# Redesigning a nanobody against glutaconyl-CoA decarboxylase subunit gamma

The target is glutaconyl-CoA decarboxylase subunit gamma, from Clostridia.

Target sequence: MSVAVNAPMAGKLISVDVKVGDAVKKGDPVATVEAMKMLIKVFAPSDGTVASIDAEPNTNVDPAKAIITLG

Starting nanobody, numbered sequentially along the chain: QVQLQESGGGLEQPGGSLRLSCATSGVTSRDNIVGWYRQAPGKQRELVATFNYEGRYYYADFVEGRFTISRDNAKNTVYLQMNGLRPEDTAVYYCHAVNFENEDGPYEHYWGQGTQVTVSS

Modelled complex:
């Protein structure tokens, strides 16, 4: 079962703060998005292991697209 | 528990207007981010307009002042007033909400079923 980690709103992906293979827990900050002139943390929605990084820093992201996939 | 229901889509002529409505239930409008997204066939879903609980508004560049997002808290409804419609505005328009458990905690995404807007060429 895979779980997508999405931004809470549209913005620019500033950084991905985890690597493939990292274990995360629900509520861990995993990425940073700039939106509305603010830096917003993206949080893991569940426990899991980072299976892939699906977005690159300095690109646009939105709530319909995964930034990270957890396995 | 959280439900979003869009309405108000339809067929319009270039230069015409439509008002989309998103009825929200189970969402406290004061504490959530709510917005409109659209998806044309074969394209990725993209942001149209959003606002947050602090009253900040954001519009995508392609809106060019033609659309206005607003809300009526008494009716738990968010609106998108669409003026100056163009054929490229043809898409399914989705209401989206994020419900935070707290400021720095996990959040859940909610989407409506979508309402079709078609602008003839």
């Amino acid at each position: 079962m895979s779980v997508a980690v999405n931004a809470p709103m549209a913005g620019k992906l500033i950084s991905v703060d985890v690597k493939v293979g990292d274990a995360v827990k629900k509520g861990d900050p995993v990425a940073t998005v700039e939106a509305m002139k603010m830096l917003i943390k993206v949080f893991a929605p569940s426990d899991g292991t980072v299976a892939s990084i699906d977005a690159e820093p300095n690109t646009n992201v939105d709530p319909a697209k995964a930034i990270i996939t957890l396995g | 528990q959280v439900q979003l229901q869009e309405s108000g889509g339809g067929l319009e002529q270039p230069g015409g207007s439509l008002r989309l409505s998103c009825a929200t239930s189970g969402v406290t409008s004061r504490d959530n981010i709510v917005g409109w997204y659209r998806q044309a066939p074969g394209k990725q879903r993209e942001l149209v307009a959003t606002f947050n609980y602090e009253g900040r508004y954001y519009y995508a560049d392609f809106v060019e002042g033609r659309f206005t997002i607003s809300r009526d808290n008494a009716k738990n409804t968010v609106y998108l007033q669409m003026n100056g419609l163009r054929p490229e505005d043809t898409a399914v328009y989705y209401c989206h909400a994020v419900n935070f458990e707290n400021e720095d905690g996990p959040y859940e995404h909610y989407w409506g079923q979508g309402t079709q807007v078609t602008v003839s060429s």

All structures and binding outcomes here are computed predictions, and none has been measured.

## Round 1: Val98Ala and Tyr107Ile

The starting nanobody is the first baseline, and its placement on the target is too uncertain to assign contacts. What happens when two side chains in its CDR3 loop shrink?

Result: Predicted affinity decreases, and the baseline stays. The variant has no reliable placement either, so contacts cannot explain the drop.

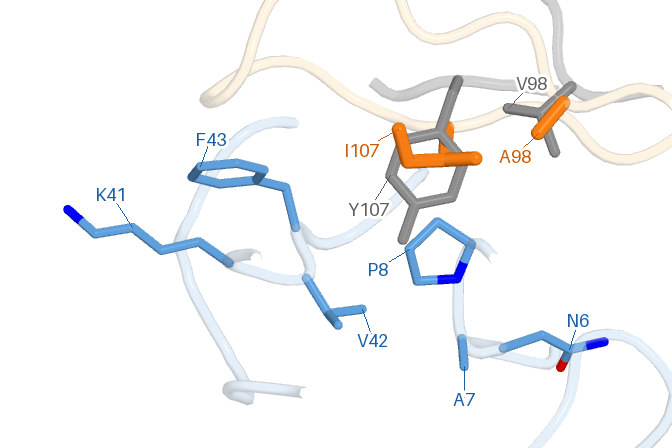
Tyr107Ile and Val98Ala with target residues including Pro8, Lys41 and Phe43, with old side chains in gray, new ones in orange and the target in blue. Only one of the repeated predictions is pictured each time, with dashes for its possible hydrogen bonds; only those that persist from model to model count as bonds in the text.

## Round 2: Asn52Ser and Val98Leu

Neither Asn52 in CDR2 nor Val98 in CDR3 has known partners. Does it help to shorten the polar residue and lengthen the hydrophobic one?

Result: The pair lowers predicted affinity and is dropped. The binding mode remains unresolved, leaving no structural explanation.

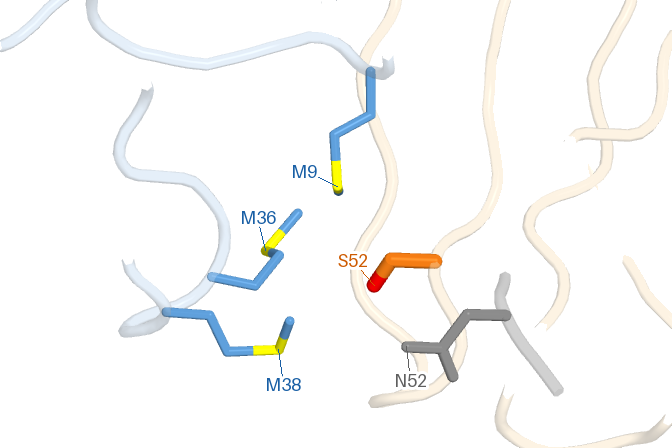
Asn52Ser with target residues Met9, Met36 and Met38.

## Round 3: Gly105Val and Pro106Asn

These CDR3 neighbors, also without assigned contacts, influence loop shape: glycine is flexible and proline rigid. What does replacing both do?

Result: Predicted affinity falls. The model still cannot place the nanobody with confidence, and the baseline is unchanged.

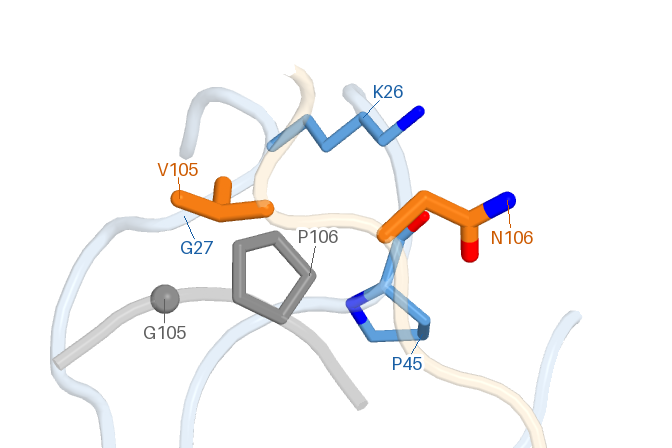
Pro106Asn and Gly105Val with target residues Lys26, Gly27 and Pro45.

## Round 4: Val98Phe, Phe100Gly and Asp104Asn

These replacements move an aromatic ring along CDR3 and remove a negative charge, at positions with no established partners. How does the rearranged loop fare?

Result: It has lower predicted affinity and is set aside. Without a trustworthy complex, the cause is unclear.

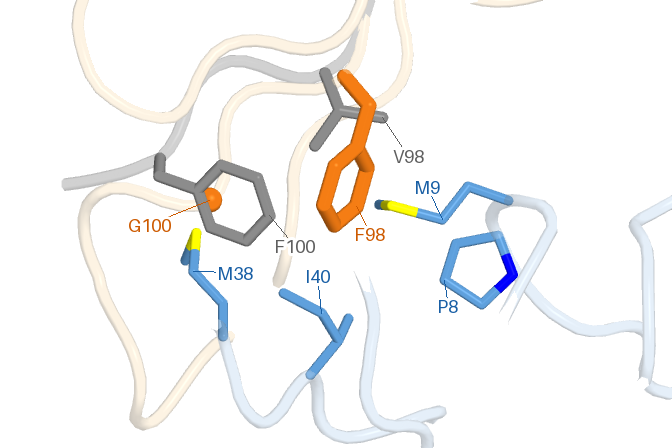
Val98Phe and Phe100Gly with target residues Pro8, Met9, Met38 and Ile40, the old binder overlaid on the new pose.

## Round 5: Arg56Tyr, Gly105Asp and His109Val

Arg56 in CDR2 becomes aromatic, while in CDR3 Gly105 turns acidic and His109 hydrophobic. None has known partners. What does this mix do?

Result: Predicted affinity increases, and all three enter the baseline. The nanobody now has a credible placement: Tyr56 lies against target Met36 and Lys37, Val109 meets target Pro8, and Asp105 grazes target Phe43. The ring and the valine plausibly suit these largely nonpolar surfaces, though no single replacement can be credited.

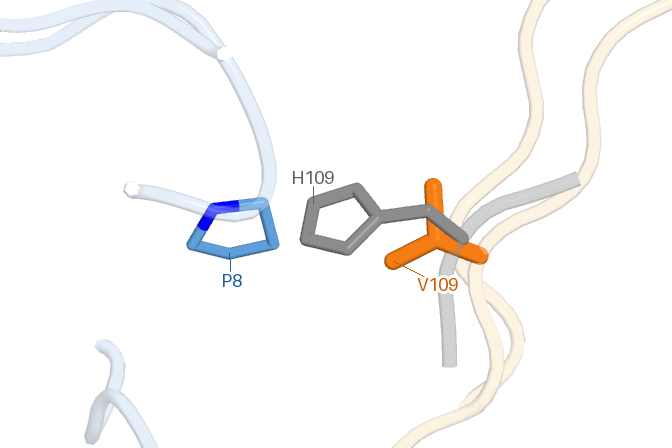
His109Val with target Pro8, the old binder overlaid on the new pose.

## Round 6: Ile33Val and Tyr58Lys

Ile33 in CDR1 rests against target Met9, Met36 and Met38, while Tyr58 in CDR2 only brushes Met36. How do a smaller side chain and a positive charge perform here?

Result: Together they raise predicted affinity, and both are kept. Val33 retains target Met9 and Met36, Lys58 stays marginal, and the binder's framework Gln44 reaches target Ala64. Yet binder Tyr53 leaves target Met38, Pro106 loosens from target Phe43, and Asp104 loses its salt bridge to target Lys41. These contacts do not readily explain the gain.

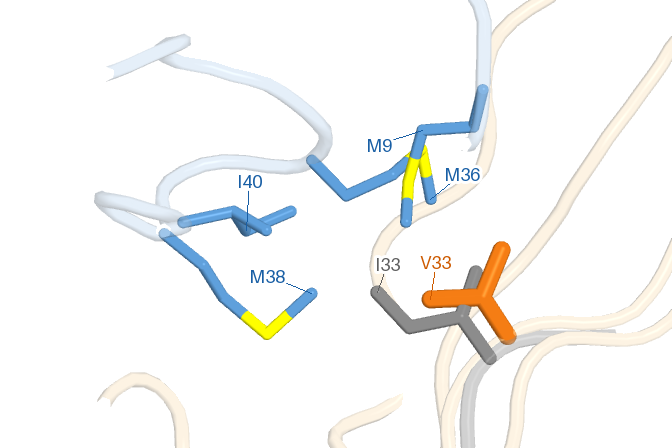
Ile33Val with target residues Met9, Met36, Met38 and Ile40.

## Round 7: Asn99Leu, Glu103Asp and Pro106Gly

In CDR3, Glu103 contacts target Met38 and Leu39 and hydrogen bonds to the backbone of Leu39 and Lys41. Pro106 skims target Phe43, and Asn99 has no consistent partner. What follows from changing all three?

Result: Predicted affinity rises, making this the baseline. Leu99 and Asp103 have no lasting contacts, and Gly106 remains peripheral. However, binder Asp105 now leans on target Lys41, Tyr107 hydrogen bonds to that lysine's backbone, and Gln44 bonds to the backbone of target Ala64. A more flexible loop may settle better along the target's strand.

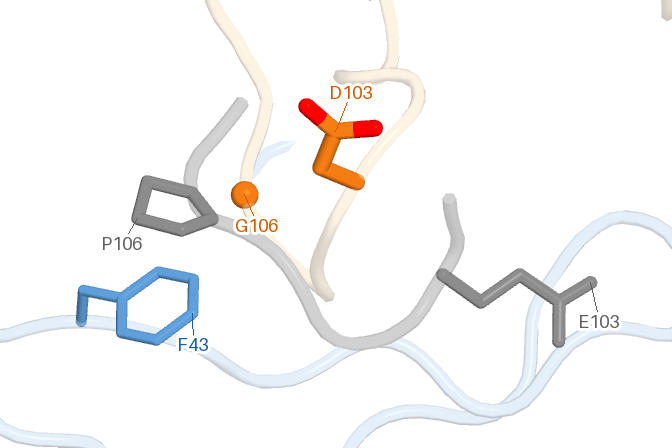
Glu103Asp and Pro106Gly with target Phe43, the old binder overlaid on the new pose.

## Round 8: Thr50Asn and Phe100Tyr

Thr50 in CDR2 touches target Met36, and Phe100 in CDR3 covers target Met38 and Ile40. Can these positions take more polar side chains?

Result: Predicted affinity drops sharply, and neither is kept. Asn50 still meets Met36, while Tyr100 holds Met38 but loses Ile40. Either new polar group could be costly to bury against this greasy patch.

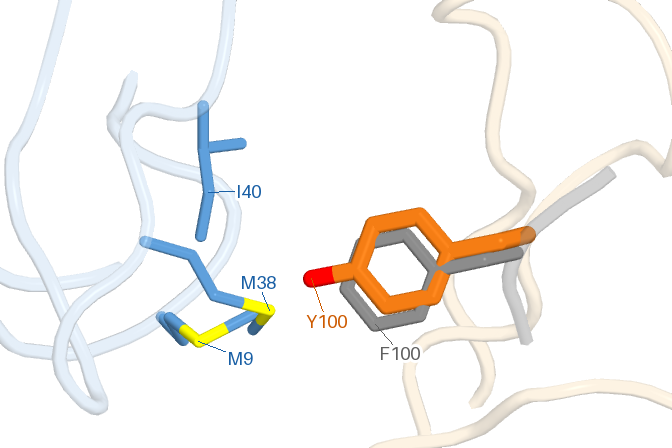
Phe100Tyr with target residues Met9, Met38 and Ile40.

## Round 9: His96Lys, Phe100Leu and Tyr107Gly

In CDR3, His96 hydrogen bonds to the backbone of target Pro8 and touches Met9. Phe100 covers target Met38 and Ile40. Tyr107 spans target Pro8, Ile40, Lys41 and Phe43, bonding to the Lys41 backbone. What happens without these rings?

Result: A large decrease in predicted affinity leaves the baseline in place. The variant can no longer be positioned reliably, probably because several anchors disappear together.

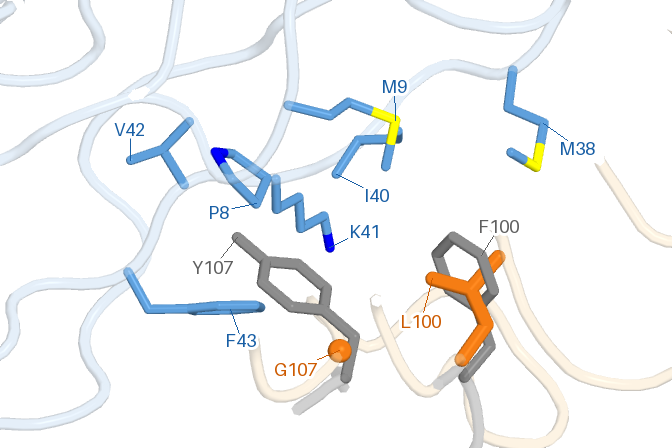
Tyr107Gly and Phe100Leu with target residues including Pro8, Met38, Ile40 and Phe43, the variant overlaid on the earlier design's pose.

## Round 10: Asp105Asn, Gly106Ala and Tyr107Val

Asp105 lies against target Lys41, Gly106 grazes target Phe43, and Tyr107 links target Pro8 with the strand from Ile40 to Phe43. How does this stretch respond to a neutral amide, an added methyl and a compact hydrophobe?

Result: Predicted affinity is much lower, so the variant is discarded. Asn105 and Ala106 preserve their predecessors' contacts, but Val107 reaches only Pro8. Losing the tyrosine's strand contacts and hydrogen bond is the likeliest cause.

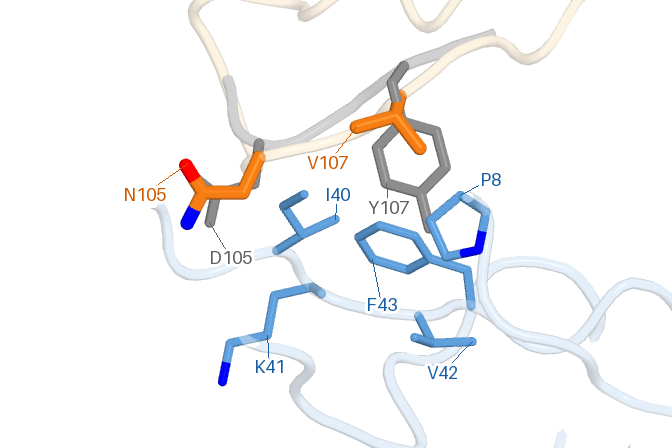
Tyr107Val and Asp105Asn with target residues Pro8, Ile40, Lys41, Val42 and Phe43.

## Round 11: Asp31Asn and Glu54Arg

Neither Asp31 in CDR1 nor Glu54 in CDR2 touches the target consistently. Does it matter if one loses its negative charge and the other turns positive?

Result: Predicted affinity increases, and both join the baseline. Neither new residue forms a stable contact. Longer-range electrostatics or loop shape may contribute, but the contacts offer no explanation.

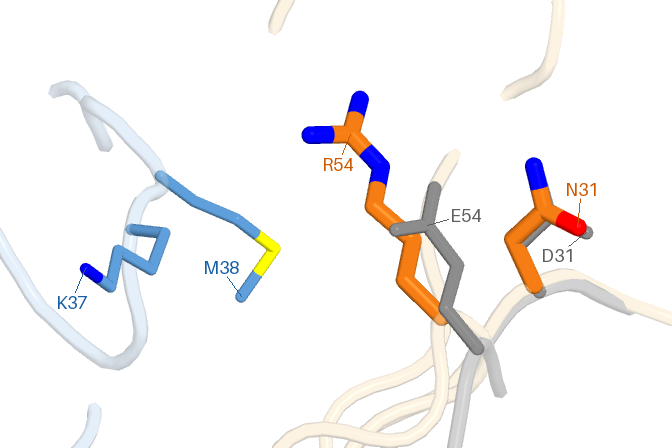
Glu54Arg and Asp31Asn with target residues Lys37 and Met38.

## Round 12: Tyr53Arg and Asp105Ser

Tyr53 in CDR2 lightly touches target Met38, and Asp105 in CDR3 sits against target Lys41. What do an arginine and a serine bring?

Result: They decrease predicted affinity and are dropped. Arg53 has no regular partner, and Ser105 merely brushes target Phe43. Binder Val98 gains target Pro8, but Tyr107 no longer rests on Lys41. An acidic side chain may help hold the loop beside that lysine.

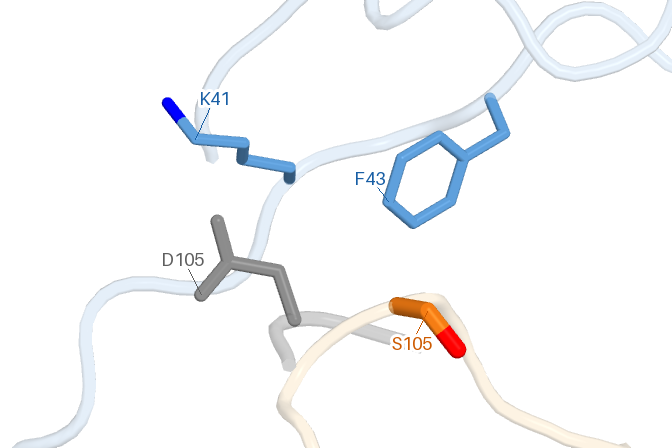
Asp105Ser with target residues Lys41 and Phe43.

## Round 13: Val98Ile

Val98 in CDR3 contacts target Met9. What difference does one extra carbon make?

Result: Predicted affinity goes up, and Ile98 is carried forward. It touches both target Pro8 and Met9, while binder Val109 eases away from Pro8. Binder Val33 and Asn52 gain target Met38, and Arg54 hydrogen bonds to the backbone of target Lys37.

Isoleucine probably fills this nonpolar spot better. Leucine and phenylalanine came with decreases earlier, though alongside other replacements and without a reliable placement, so size alone may not suffice.

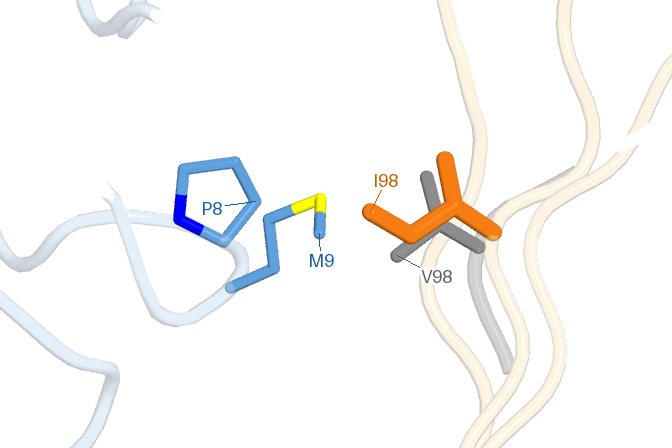
Val98Ile with target residues Pro8 and Met9.

## Round 14: Val33Ile, Lys58Glu and Ile98Val

Val33 touches target Met9, Met36 and Met38, Lys58 now lies against target Met36, and Ile98 covers target Pro8 and Met9. What if positions 33 and 98 revert and 58 reverses charge?

Result: Predicted affinity declines, and the baseline stands. Ile33 and Glu58 keep the same partners, but Val98 only skims Pro8. Binder Tyr53 and Val109 regain target Met38 and Pro8, respectively, while Arg54 loses its hydrogen bond. Undoing Val98Ile plausibly explains part of the decline.

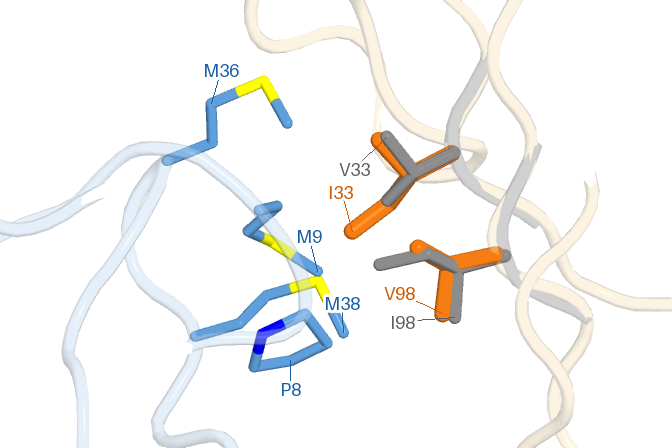
Val33Ile and Ile98Val with target residues Pro8, Met9, Met36 and Met38.

## Round 15: Asn52Lys

Asn52 in CDR2 hydrogen bonds to the backbone of target Met36 and nestles against Met36 and Met38. Can a long, charged side chain do that job?

Result: Predicted affinity falls steeply, so Asn52 stays. Lys52 touches both methionines but lacks the hydrogen bond. Binder Val33 loses both, and Arg54 loses its bond to target Lys37, although Phe100 regains target Ile40. The site seems to need asparagine's particular reach and polarity, which would also fit the earlier, less certain serine result.

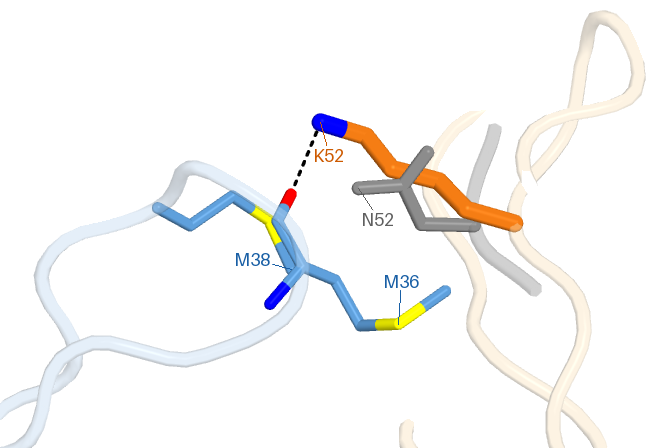
Asn52Lys with target residues Met36 and Met38.

## Round 16: Tyr107Asn and Val109Leu

Tyr107 touches target Pro8, Ile40, Lys41 and Phe43 and bonds to the Lys41 backbone, while Val109 is just within reach of Pro8. How do an amide and a longer hydrophobe compare?

Result: Predicted affinity decreases, and the pair is dropped. Asn107 keeps a backbone bond to Lys41 but otherwise touches only Phe43. Leu109 meets Pro8 and binder Phe100 gains Ile40, while Asp105 leaves Lys41 and Gln44 loses its bond to target Ala64. A hydrogen bond apparently cannot replace the ring's broad coverage.

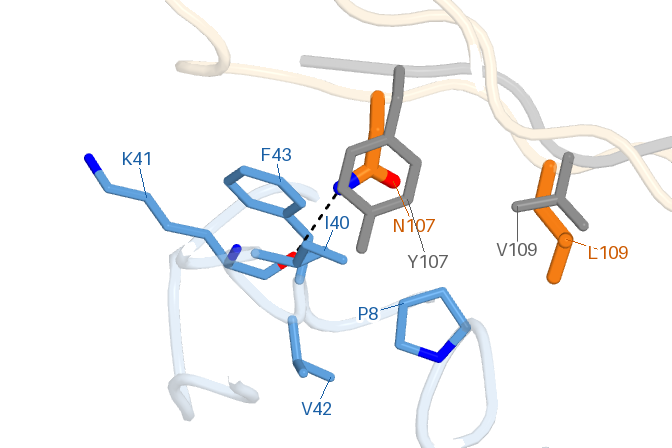
Tyr107Asn and Val109Leu with target residues Pro8, Ile40, Lys41, Val42 and Phe43.

## Round 17: Gly106Asn and Tyr107Pro

Gly106 grazes target Phe43, and Tyr107 bridges target Pro8 and the strand around Lys41. What does a stiffer backbone do here?

Result: The decrease in predicted affinity is large, and the baseline holds. Asn106 stays peripheral, while Pro107 touches Ile40 and Phe43 but loses Pro8 and Lys41. Binder Asp105 again leaves Lys41, and Gln44 loses its bond. New contacts from binder Phe100, Asp104 and Val109 do not compensate. Proline cannot donate a hydrogen bond and may also distort the loop.

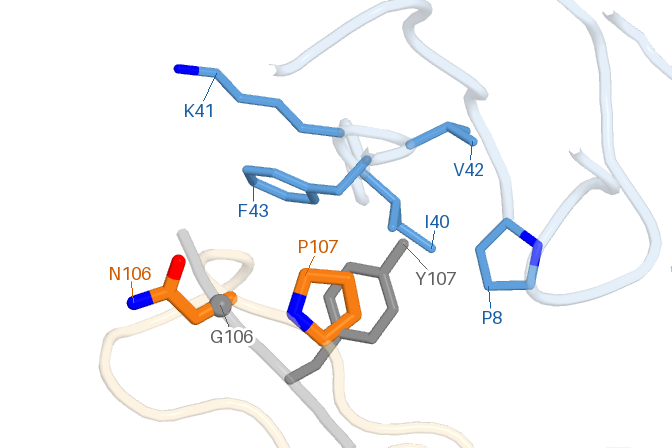
Tyr107Pro and Gly106Asn with target residues Pro8, Ile40, Lys41, Val42 and Phe43.

## The best design and what the target wants

The best design comes from round 13 and includes the replacements from rounds 5, 6, 7 and 11. Its interface is confidently modelled, and its predicted affinity is far above that of the start.

Final sequence: QVQLQESGGGLEQPGGSLRLSCATSGVTSRNNVVGWYRQAPGKQRELVATFNYRGYYKYADFVEGRFTISRDNAKNTVYLQMNGLRPEDTAVYYCHAILFENDDDGYEVYWGQGTQVTVSS

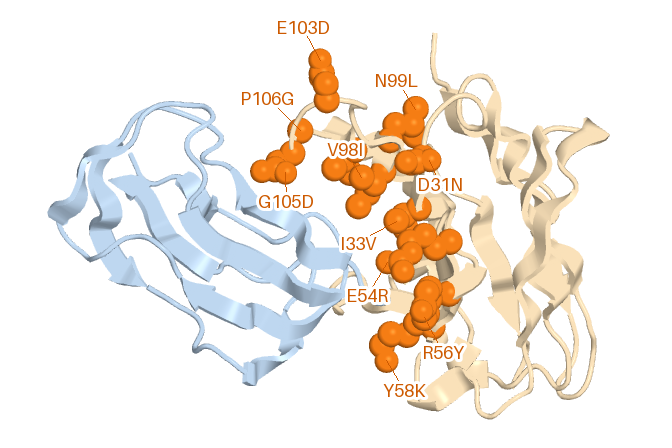
The final complex, with the target in pale blue, the binder in pale orange and side chains that differ from the start as orange spheres.

The predictions favor nonpolar cover for the target's Pro8, Met9, Met36 and Met38, supplied by binder Val33, Ile98, Phe100 and Tyr56, with Thr50 and Lys58 also against Met36. They favor a broad aromatic at binder position 107, where tyrosine spans target Pro8, Ile40, Lys41 and Phe43, with flexible Gly106 and acidic Asp105 beside it.

Polar groups suit the places where they can bond to the target's backbone: binder Asn52 to Met36, Arg54 to Lys37, His96 to Pro8 and Tyr107 to Lys41. The framework adds bonds from Tyr37 to target Ala10 and Gln44 to target Ala64, while binder Leu47 and Trp111 rest on target Ala10 and Pro63, respectively.

The predictions argue against lysine at binder position 52, added polarity at 50 and 100 together, and giving up the ring at 107. Only Val98Ile and Asn52Lys were tried alone, so the preferences for isoleucine at 98 and for asparagine over lysine at 52 have the most direct support.